# Side-chain swaps in a nanobody directed at ribosomal protein bS16

A binder to this largely helical site on the small ribosomal subunit protein bS16 from Chitinophagaceae faces a mixed chemical problem. Leucine, valine, methionine and phenylalanine lie close to acidic and basic residues, so nonpolar surface has to be covered amid charges that need water or a partner.

Target sequence: MPVKIRLQRHGSKKRPFYFIVVADARSPRDGKFIQKLGTYNPLTVPATIQLDRQKALDWLHKGAQPTDTVRRILSYKGVLYLKHLLRGVKLGLFDEATAMEKFQKWHAEHEVQVKKRQETNARERRPRRGGAGAPPVRPRRGE

Starting nanobody (VHH) sequence: DVQLQASGGGSVQAGGSLRLSCVASQNVSSFYTMGWYRQVPGSQRERVALILLTEIFYAGSVEGRFTISRDNAKNSIYLQMNNLKPEDSAVYYCRAFYNSFYWGQGTQVTVSS

Folding the sequences together gives this model.
Amino acid sequence: MPVKIRLQRHGSKKRPFYFIVVADARSPRDGKFIQKLGTYNPLTVPATIQLDRQKALDWLHKGAQPTDTVRRILSYKGVLYLKHLLRGVKLGLFDEATAMEKFQKWHAEHEVQVKKRQETNARERRPRRGGAGAPPVRPRRGE
Amino acid sequence: DVQLQASGGGSVQAGGSLRLSCVASQNVSSFYTMGWYRQVPGSQRERVALILLTEIFYAGSVEGRFTISRDNAKNSIYLQMNNLKPEDSAVYYCRAFYNSFYWGQGTQVTVSS
Repeated sequence: MPVKIRLQRHGSKKRPFYFIVVADARSPRDGKFIQKLGTYNPLTVPATIQLDRQKALDWLHKGAQPTDTVRRILSYKGVLYLKHLLRGVKLGLFDEATAMEKFQKWHAEHEVQVKKRQETNARERRPRRGGAGAPPVRPRRGE
Repeated sequence: DVQLQASGGGSVQAGGSLRLSCVASQNVSSFYTMGWYRQVPGSQRERVALILLTEIFYAGSVEGRFTISRDNAKNSIYLQMNNLKPEDSAVYYCRAFYNSFYWGQGTQVTVSS
């Protein structure tokens, strides 16, 4: 059975709020899910993402398929890069200390780019959808 | 920012056990890494155990005797230390990475012969 990691819509019509969930691909988008991995609030500036990164990576290793929207969230939160680094450790390319150095460097550069986006959005007076702190994500119907 | 508070140290005879706890001020599920380090006077801190997302790594000197774990419901990270030896005596620190590295206060472990 294919398993997806996708957004499940909650909140009200004008104030959407999302759960990040693991669900069977055949389940209704806003119905049953296997596990909640976190939340996404697109209305804050910057958008707020809370994610259990360890459980997300566990499900990815089990073959769960993130939707395009969730993949962007996982990339933004560094989960996909750290997954890549852990593979390098398993293949013997470098040790875990080196993996952490690489990740810390990535994270520092990432925070600089996030701060630049926040400053740009503040200068424009009104943030466009998604804000400067997190990539704008609005799941399409079915994601 | 993130605050870590370590506890559970103490004195124990060789062959005994201790369980260290580290309570975080936010969900440990949001951390990229969590770990335990130890230091004897005059030496650098050495890594004892590390959780790097889904993978666990131990120093060779403690493998098979120590177990690191987490409890998301209690925002806590543990180090179960079994079959303790005098050379395990040190100040133990927890460390985590969320947006920076954060250290807990040390907790003393003393193992008598």

All structures and outcomes were computed, and none was measured in a laboratory. Numbering runs sequentially along each chain, without an antibody scheme. At each step, a script made one or more swaps in the binder, and the variant was compared with its parent, the best design so far. CDR1, CDR2 and CDR3 are the binder's three recognition loops.

## CDR1 and CDR2 around target Leu82

In step 1, glycine in place of Leu53 left predicted affinity about the same, and the starting design was retained. This CDR2 leucine had rested against target Arg53, Gln54, Leu57 and Leu82, a surface that glycine only grazed. Binder Tyr32 also lost its contact with target Leu82. The contacts did not explain why these losses were tolerated.

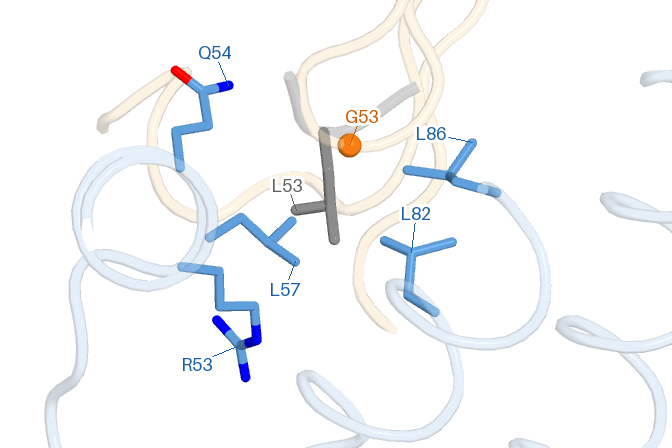
Glycine (orange) in place of binder Leu53 (gray), with target Arg53, Gln54, Leu57, Leu82 and Leu86 in blue. Only one of the repeated predictions is pictured each time, with dashes for its possible hydrogen bonds; the description keeps to bonds found in a majority of the models.

Step 2 put asparagine in place of Ser29, methionine in place of Phe31 and isoleucine in place of Leu52; it came out ahead in the prediction, and all three were carried forward. In CDR1, Asn29 settled against target Asp52, which serine had only brushed, while position 31 made no consistent contact before or after. In CDR2, isoleucine kept leucine's nonpolar partners, target Leu82, Leu86 and Met100. A closer fit at 29 or 52 was plausible, but no swap was isolated.

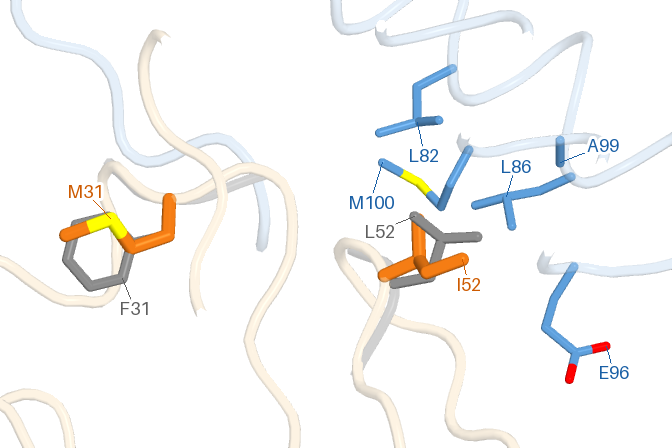
Isoleucine in place of Leu52 and methionine in place of Phe31, with target Leu82, Leu86 and Met100.

With tryptophan in place of Tyr32 in step 3, predicted affinity increased, giving a new best design so far. The CDR1 tyrosine had lain among target Arg53, Lys77, Gly78, Leu82, Phe103 and His107, hydrogen bonding to Arg53 and the Lys77 backbone. Tryptophan gave up those bonds, kept the neighbors and also reached target Val79, although binder Thr54 drew away from target Leu57. The broader ring apparently suited this pocket better than the hydroxyl group did.

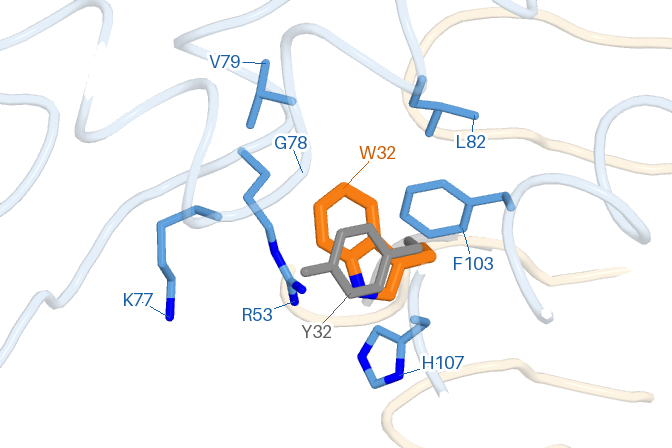
Tryptophan in place of Tyr32, among target Arg53, Lys77, Val79, Leu82 and Phe103.

Step 4, glutamine in place of Leu53 with tyrosine in place of Asn99, was computed to be strongly unfavorable. Leucine had covered target Arg53, Leu57 and Leu82, while the CDR3 asparagine had skimmed target His107. The variant could not be placed reliably on the target, so a polar amide beside leucines and extra bulk in CDR3 both remained possible causes.

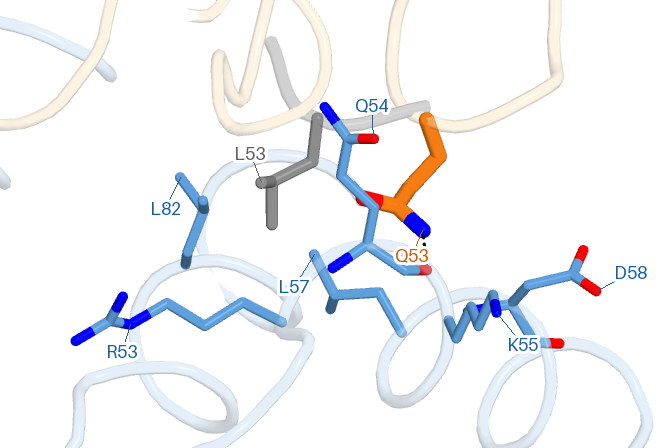
Glutamine in place of Leu53, with target Arg53, Gln54, Leu57 and Leu82.

Aspartate in place of Asn29 and methionine in place of Leu53, in step 5, gave much lower predicted affinity. No dependable bound arrangement emerged. Asn29 had been near target Asp52 and Gln54, so an acid there may have met repulsion, or the longer methionine may have fitted poorly beside target Leu57 and Leu82.

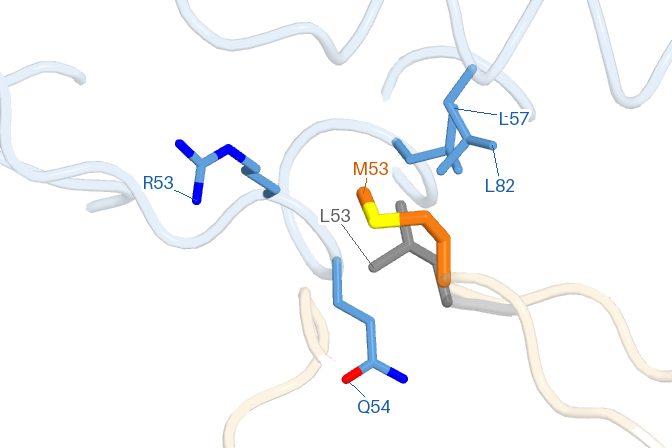
Methionine in place of Leu53, with target Arg53, Gln54, Leu57 and Leu82.

Step 6 put valine in place of Trp32, and predicted affinity decreased. Valine touched target Leu82, Met100 and Phe103 but no longer reached Arg53, Lys77, Gly78, Val79 or His107, and binder Ile52 lost contact with target Leu82. Together with step 3, this suggested that the pocket rewarded a large, flat side chain. Trp32 stayed.

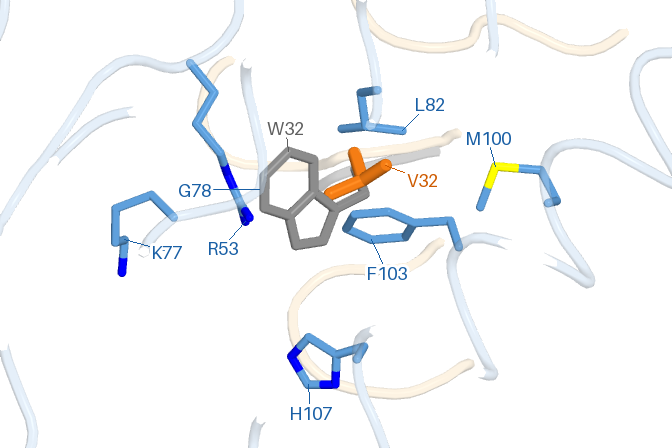
Valine in place of Trp32, with target Arg53, Lys77, Leu82, Met100 and Phe103.

## The surface around target Leu86, Glu96 and Met100

In step 7, serine in place of Asn29 with glutamate in place of Phe57 came out far behind in the prediction. The CDR2 phenylalanine had lain across target Leu86, Val89 and Glu96, and the variant yielded no trustworthy complex. Because the starting design had accommodated Ser29, the likelier cause was the exchange of a ring for a carboxylate beside nonpolar residues and another acid.

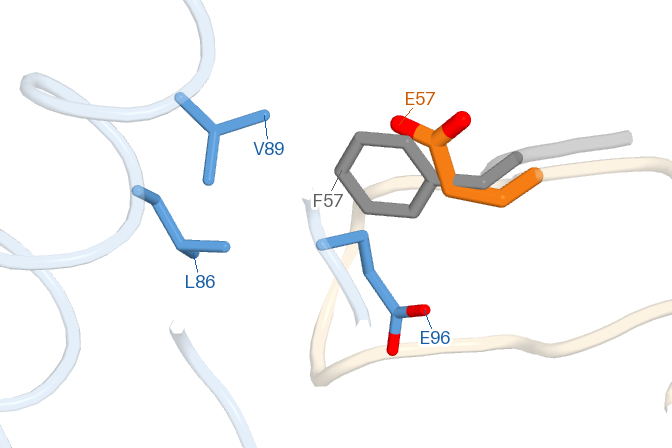
Glutamate in place of Phe57, with target Leu86, Val89 and Glu96.

Step 8 paired lysine in place of Ser30 with glutamate in place of Ile52, and predicted affinity decreased sharply. The binder adopted a different orientation, in which position 30 lost its backbone hydrogen bond with target Arg53. Glu52 formed a salt bridge to that arginine, whereas isoleucine had sat against target Leu82, Leu86 and Met100. The cost of burying a charge in that nonpolar patch may have driven the rearrangement.

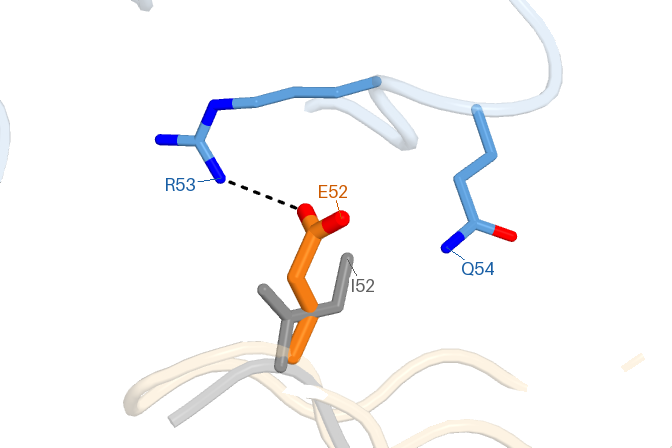
Glutamate in place of Ile52, with target Arg53 and Gln54 and the earlier binder superimposed on the new pose.

Step 9 combined arginine in place of Phe57, glutamate in place of Tyr98 and histidine in place of Phe101, and was computed to be unfavorable. Arginine formed a salt bridge with target Glu96 but let go of Leu86 and Val89. In CDR3, Glu98 gained a backbone hydrogen bond with target His107, and binder His101 added a hydrogen bond to target Gln104. The new polar contacts seemingly did not repay the lost nonpolar cover.

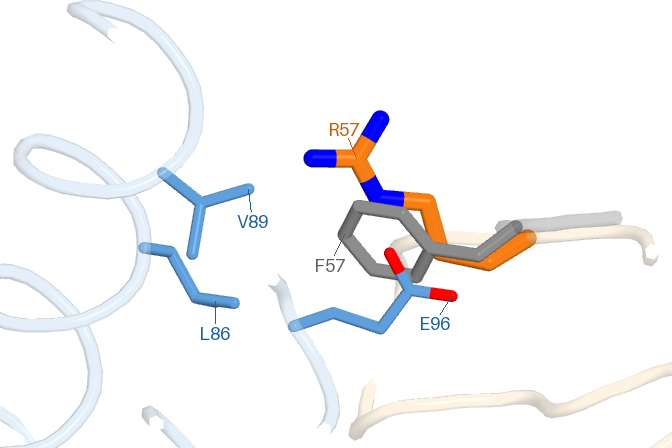
Arginine in place of Phe57, with target Leu86, Val89 and Glu96.

Valine in place of Leu53 and serine in place of Asn99 came out about level in the prediction in step 10, and neither was kept. Valine preserved contact with target Arg53, Leu57 and Leu82 and added Gln54, while binder Thr54 regained target Leu57. Position 99 still only skimmed target His107. As in step 1, a smaller residue at 53 was tolerated.

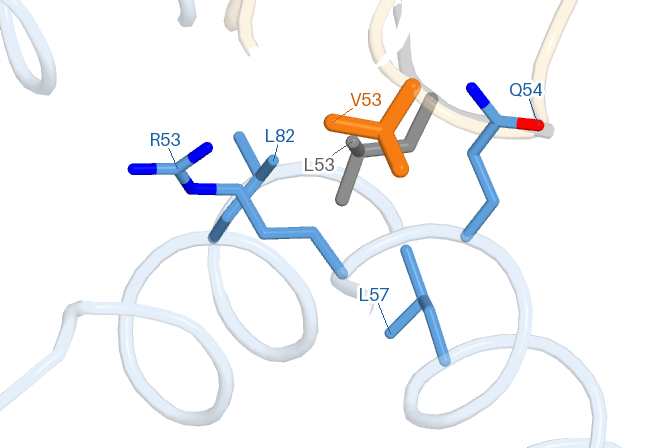
Valine in place of Leu53, with target Arg53, Gln54, Leu57 and Leu82.

In step 11, alanine in place of Phe57 made predicted affinity much lower. Without the ring that had spanned target Leu86, Val89 and Glu96, the binder had no well-defined position. This lone swap added no charge, so it pointed to the ring's own packing as a main support of the interface.

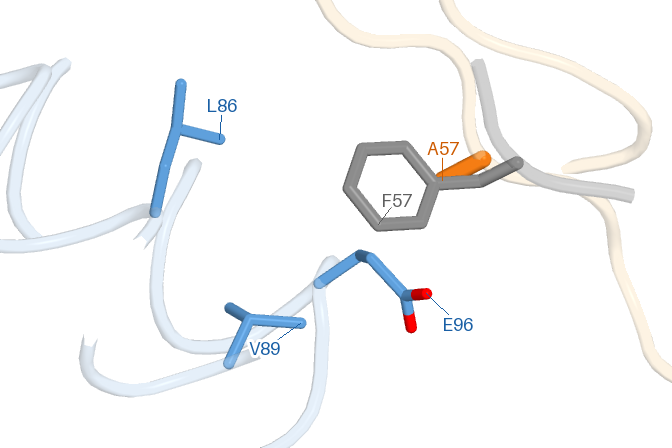
Alanine in place of Phe57, with target Leu86, Val89 and Glu96.

Step 12 introduced valine in place of Thr33, glutamate in place of Leu50 and isoleucine in place of Phe97, and came out far behind in the prediction. Thr33 had touched target Met100, the CDR2 leucine had lain at the edge of target Glu96 and Met100, and the CDR3 ring had covered target Phe103, Gln104 and His107. The new complex was too uncertain to interpret, though repulsion from Glu96 and loss of the ring were both plausible.

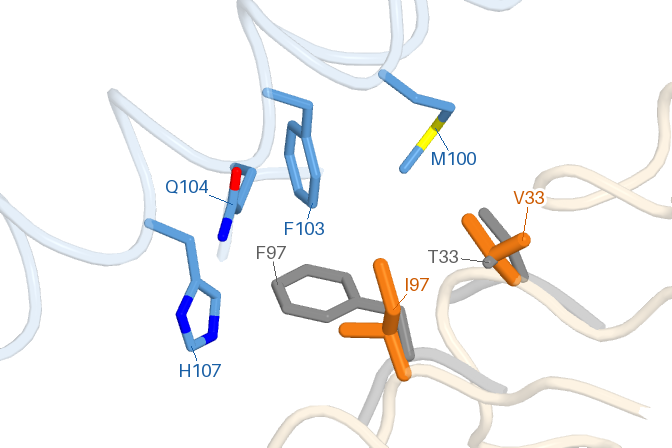
Isoleucine in place of Phe97 and valine in place of Thr33, superimposed on the earlier pose, with target Met100, Phe103, Gln104 and His107.

## The charged rim and neighboring nonpolar contacts

Step 13 put lysine in place of Asn29 and glutamate in place of Thr33; predicted affinity was higher, and this variant succeeded that of step 3 as the best design so far. Lys29 turned a glancing contact with target Asp52 into a salt bridge, despite the nearby positive charge of target Lys55. Glu33 lay against target Met100 as threonine had, and binder framework residue Arg47 gained a salt bridge to target Asp95. Better charge pairing probably helped, although neither swap was tested alone.

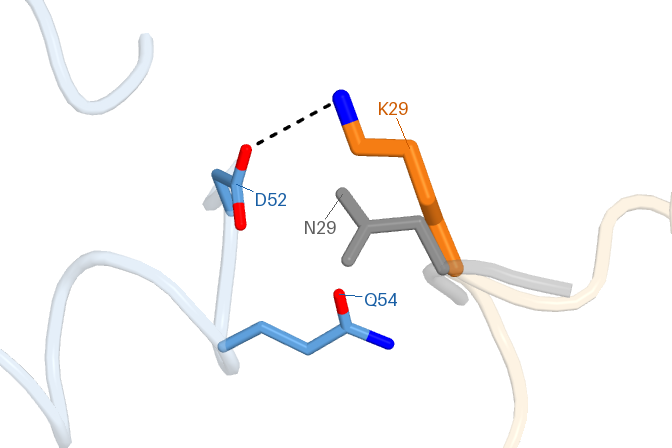
Lysine in place of Asn29, with target Asp52 and Gln54.

In step 14, histidine in place of both Lys29 and Phe57, with tyrosine in place of Asn99, was computed to be highly unfavorable. No reliable binding geometry was found. Histidine, being mostly uncharged, would poorly replace lysine at target Asp52, and it offers target Leu86 and Val89 a smaller, more polar ring than phenylalanine. A cost from the tyrosine, also present in step 4, could not be excluded.

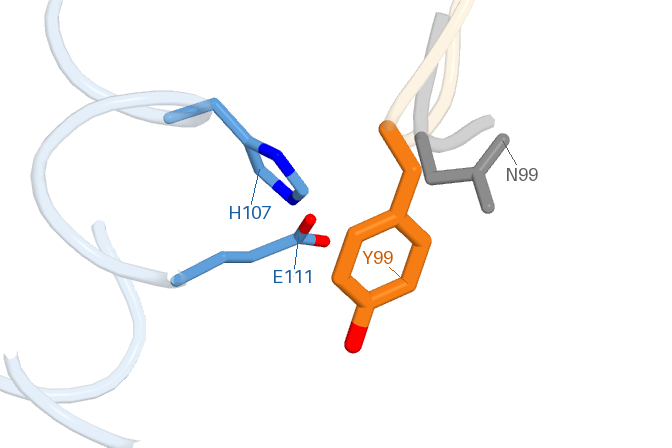
Tyrosine in place of Asn99, superimposed on the earlier pose, with target His107 and Glu111.

With leucine in place of Glu55, isoleucine in place of Phe57 and arginine in place of Phe97 in step 15, predicted affinity decreased greatly. The binder shifted: position 55 traded its hydrogen bond to target His61 for wider packing, and Ile57 met target Glu96, Ala97 and Met100, leaving Leu86 and Val89. Arg97 kept only target His107, and binder Trp32 lost target Val79 and Leu82. Fresh contacts, including a hydrogen bond from binder Glu33 to target Gln104, apparently could not offset the disrupted aromatic packing.

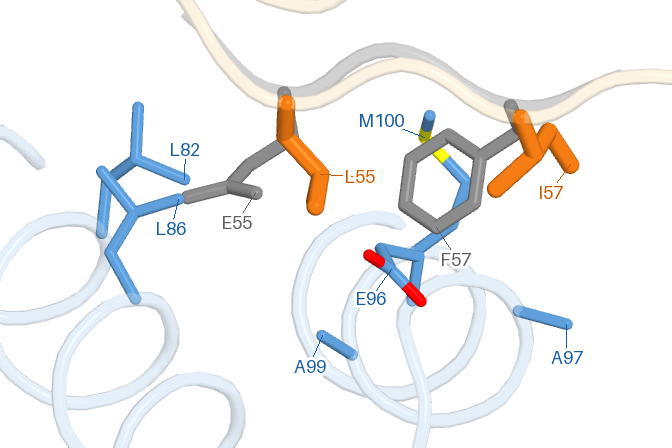
Leucine in place of Glu55 and isoleucine in place of Phe57, with target Leu86, Glu96, Ala97 and Met100 and the earlier binder superimposed on the new pose.

Step 16 brought tyrosine in place of Trp32, phenylalanine in place of Ile52 and tyrosine in place of Phe97, and predicted affinity was far lower. The variant's placement was unresolved. Besides reversing the favorable swap of step 3, it may have crowded target Leu82, Leu86 and Met100 with a ring at 52, or brought an unpaired hydroxyl near target Phe103.

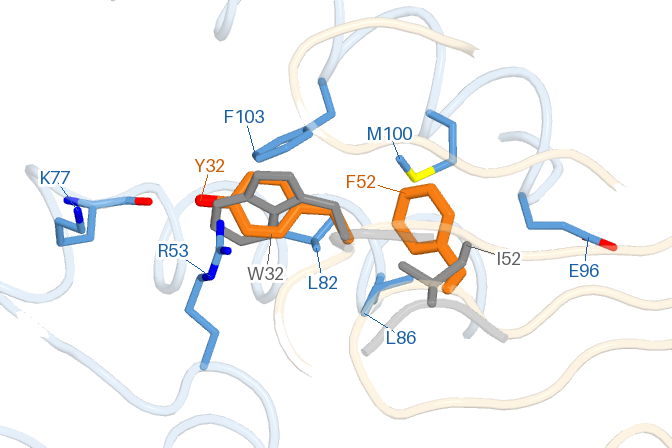
Tyrosine in place of Trp32 and phenylalanine in place of Ile52, superimposed on the earlier pose, with target Arg53, Leu82, Leu86, Met100 and Phe103.

Isoleucine in place of Leu50 and phenylalanine in place of Leu53, in step 17, came out far behind in the prediction. Both kept their partners, target Glu96 for position 50 and target Arg53, Gln54, Leu57 and Leu82 for position 53. Nearby, binder Thr54 and Glu55 lost contact with target Gln54 and Leu86, respectively. The bulkier ring may have nudged CDR2 outward, but the contacts hardly explained so large a drop.

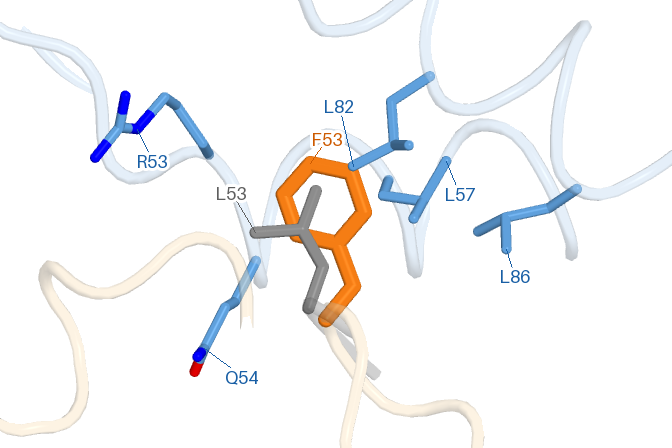
Phenylalanine in place of Leu53, with target Arg53, Gln54, Leu57, Leu82 and Leu86.

Step 18 put valine in place of Glu33 and isoleucine in place of Glu55; predicted affinity was essentially unchanged, and the swaps were not kept. Valine still touched target Met100, while isoleucine kept target Leu86 and replaced the hydrogen bond to His61 with packing. Binder Leu50 moved from target Glu96 to Met100, binder Phe97 left that methionine, and binder Arg47 lost its bridge to target Asp95. Neither glutamate seemed essential, though opposing effects could have cancelled.

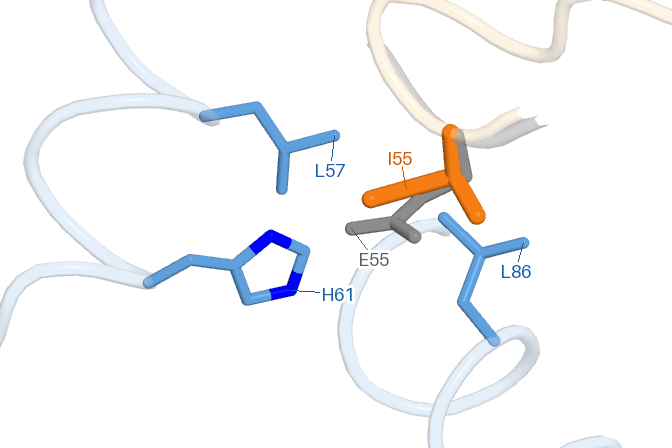
Isoleucine in place of Glu55, with target Leu57, His61 and Leu86.

## The interface as a whole

The best design overall came from step 13 and carried Lys29, Met31, Trp32, Glu33 and Ile52. It came out far ahead of the starting design in the prediction, and its interface was modelled with moderate confidence.

Final nanobody sequence: DVQLQASGGGSVQAGGSLRLSCVASQNVKSMWEMGWYRQVPGSQRERVALIILTEIFYAGSVEGRFTISRDNAKNSIYLQMNNLKPEDSAVYYCRAFYNSFYWGQGTQVTVSS

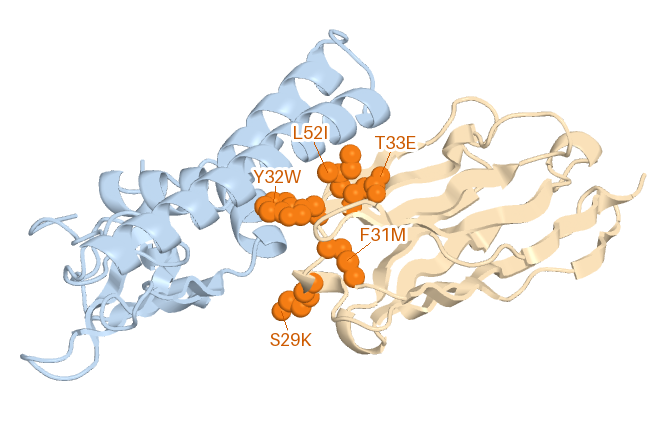
The final complex, with the target in pale blue, the binder in pale orange and side chains differing from the start as orange spheres.

The predictions favored an aromatic and aliphatic core. The clearest evidence, from lone swaps, supported tryptophan at binder position 32, between target Arg53, Val79, Leu82 and Phe103, and phenylalanine at binder position 57, over target Leu86, Val89 and Glu96. Combined swaps suggested, less directly, a branched aliphatic residue at 52 and phenylalanine at 97. At the rim, lysine at 29, facing target Asp52, belonged to a favorable pair, while positions 33 and 55 together accepted either acidic or branched nonpolar side chains. Position 53 tolerated leucine, valine or glycine.

The predictions disfavored shrinking Trp32 or replacing Phe57, even when new polar contacts formed. Variants with acids at binder positions 29, 50, 52 or 57, or with glutamine, methionine or phenylalanine at 53, also had much lower predicted affinity, although each of those swaps was tested only alongside others.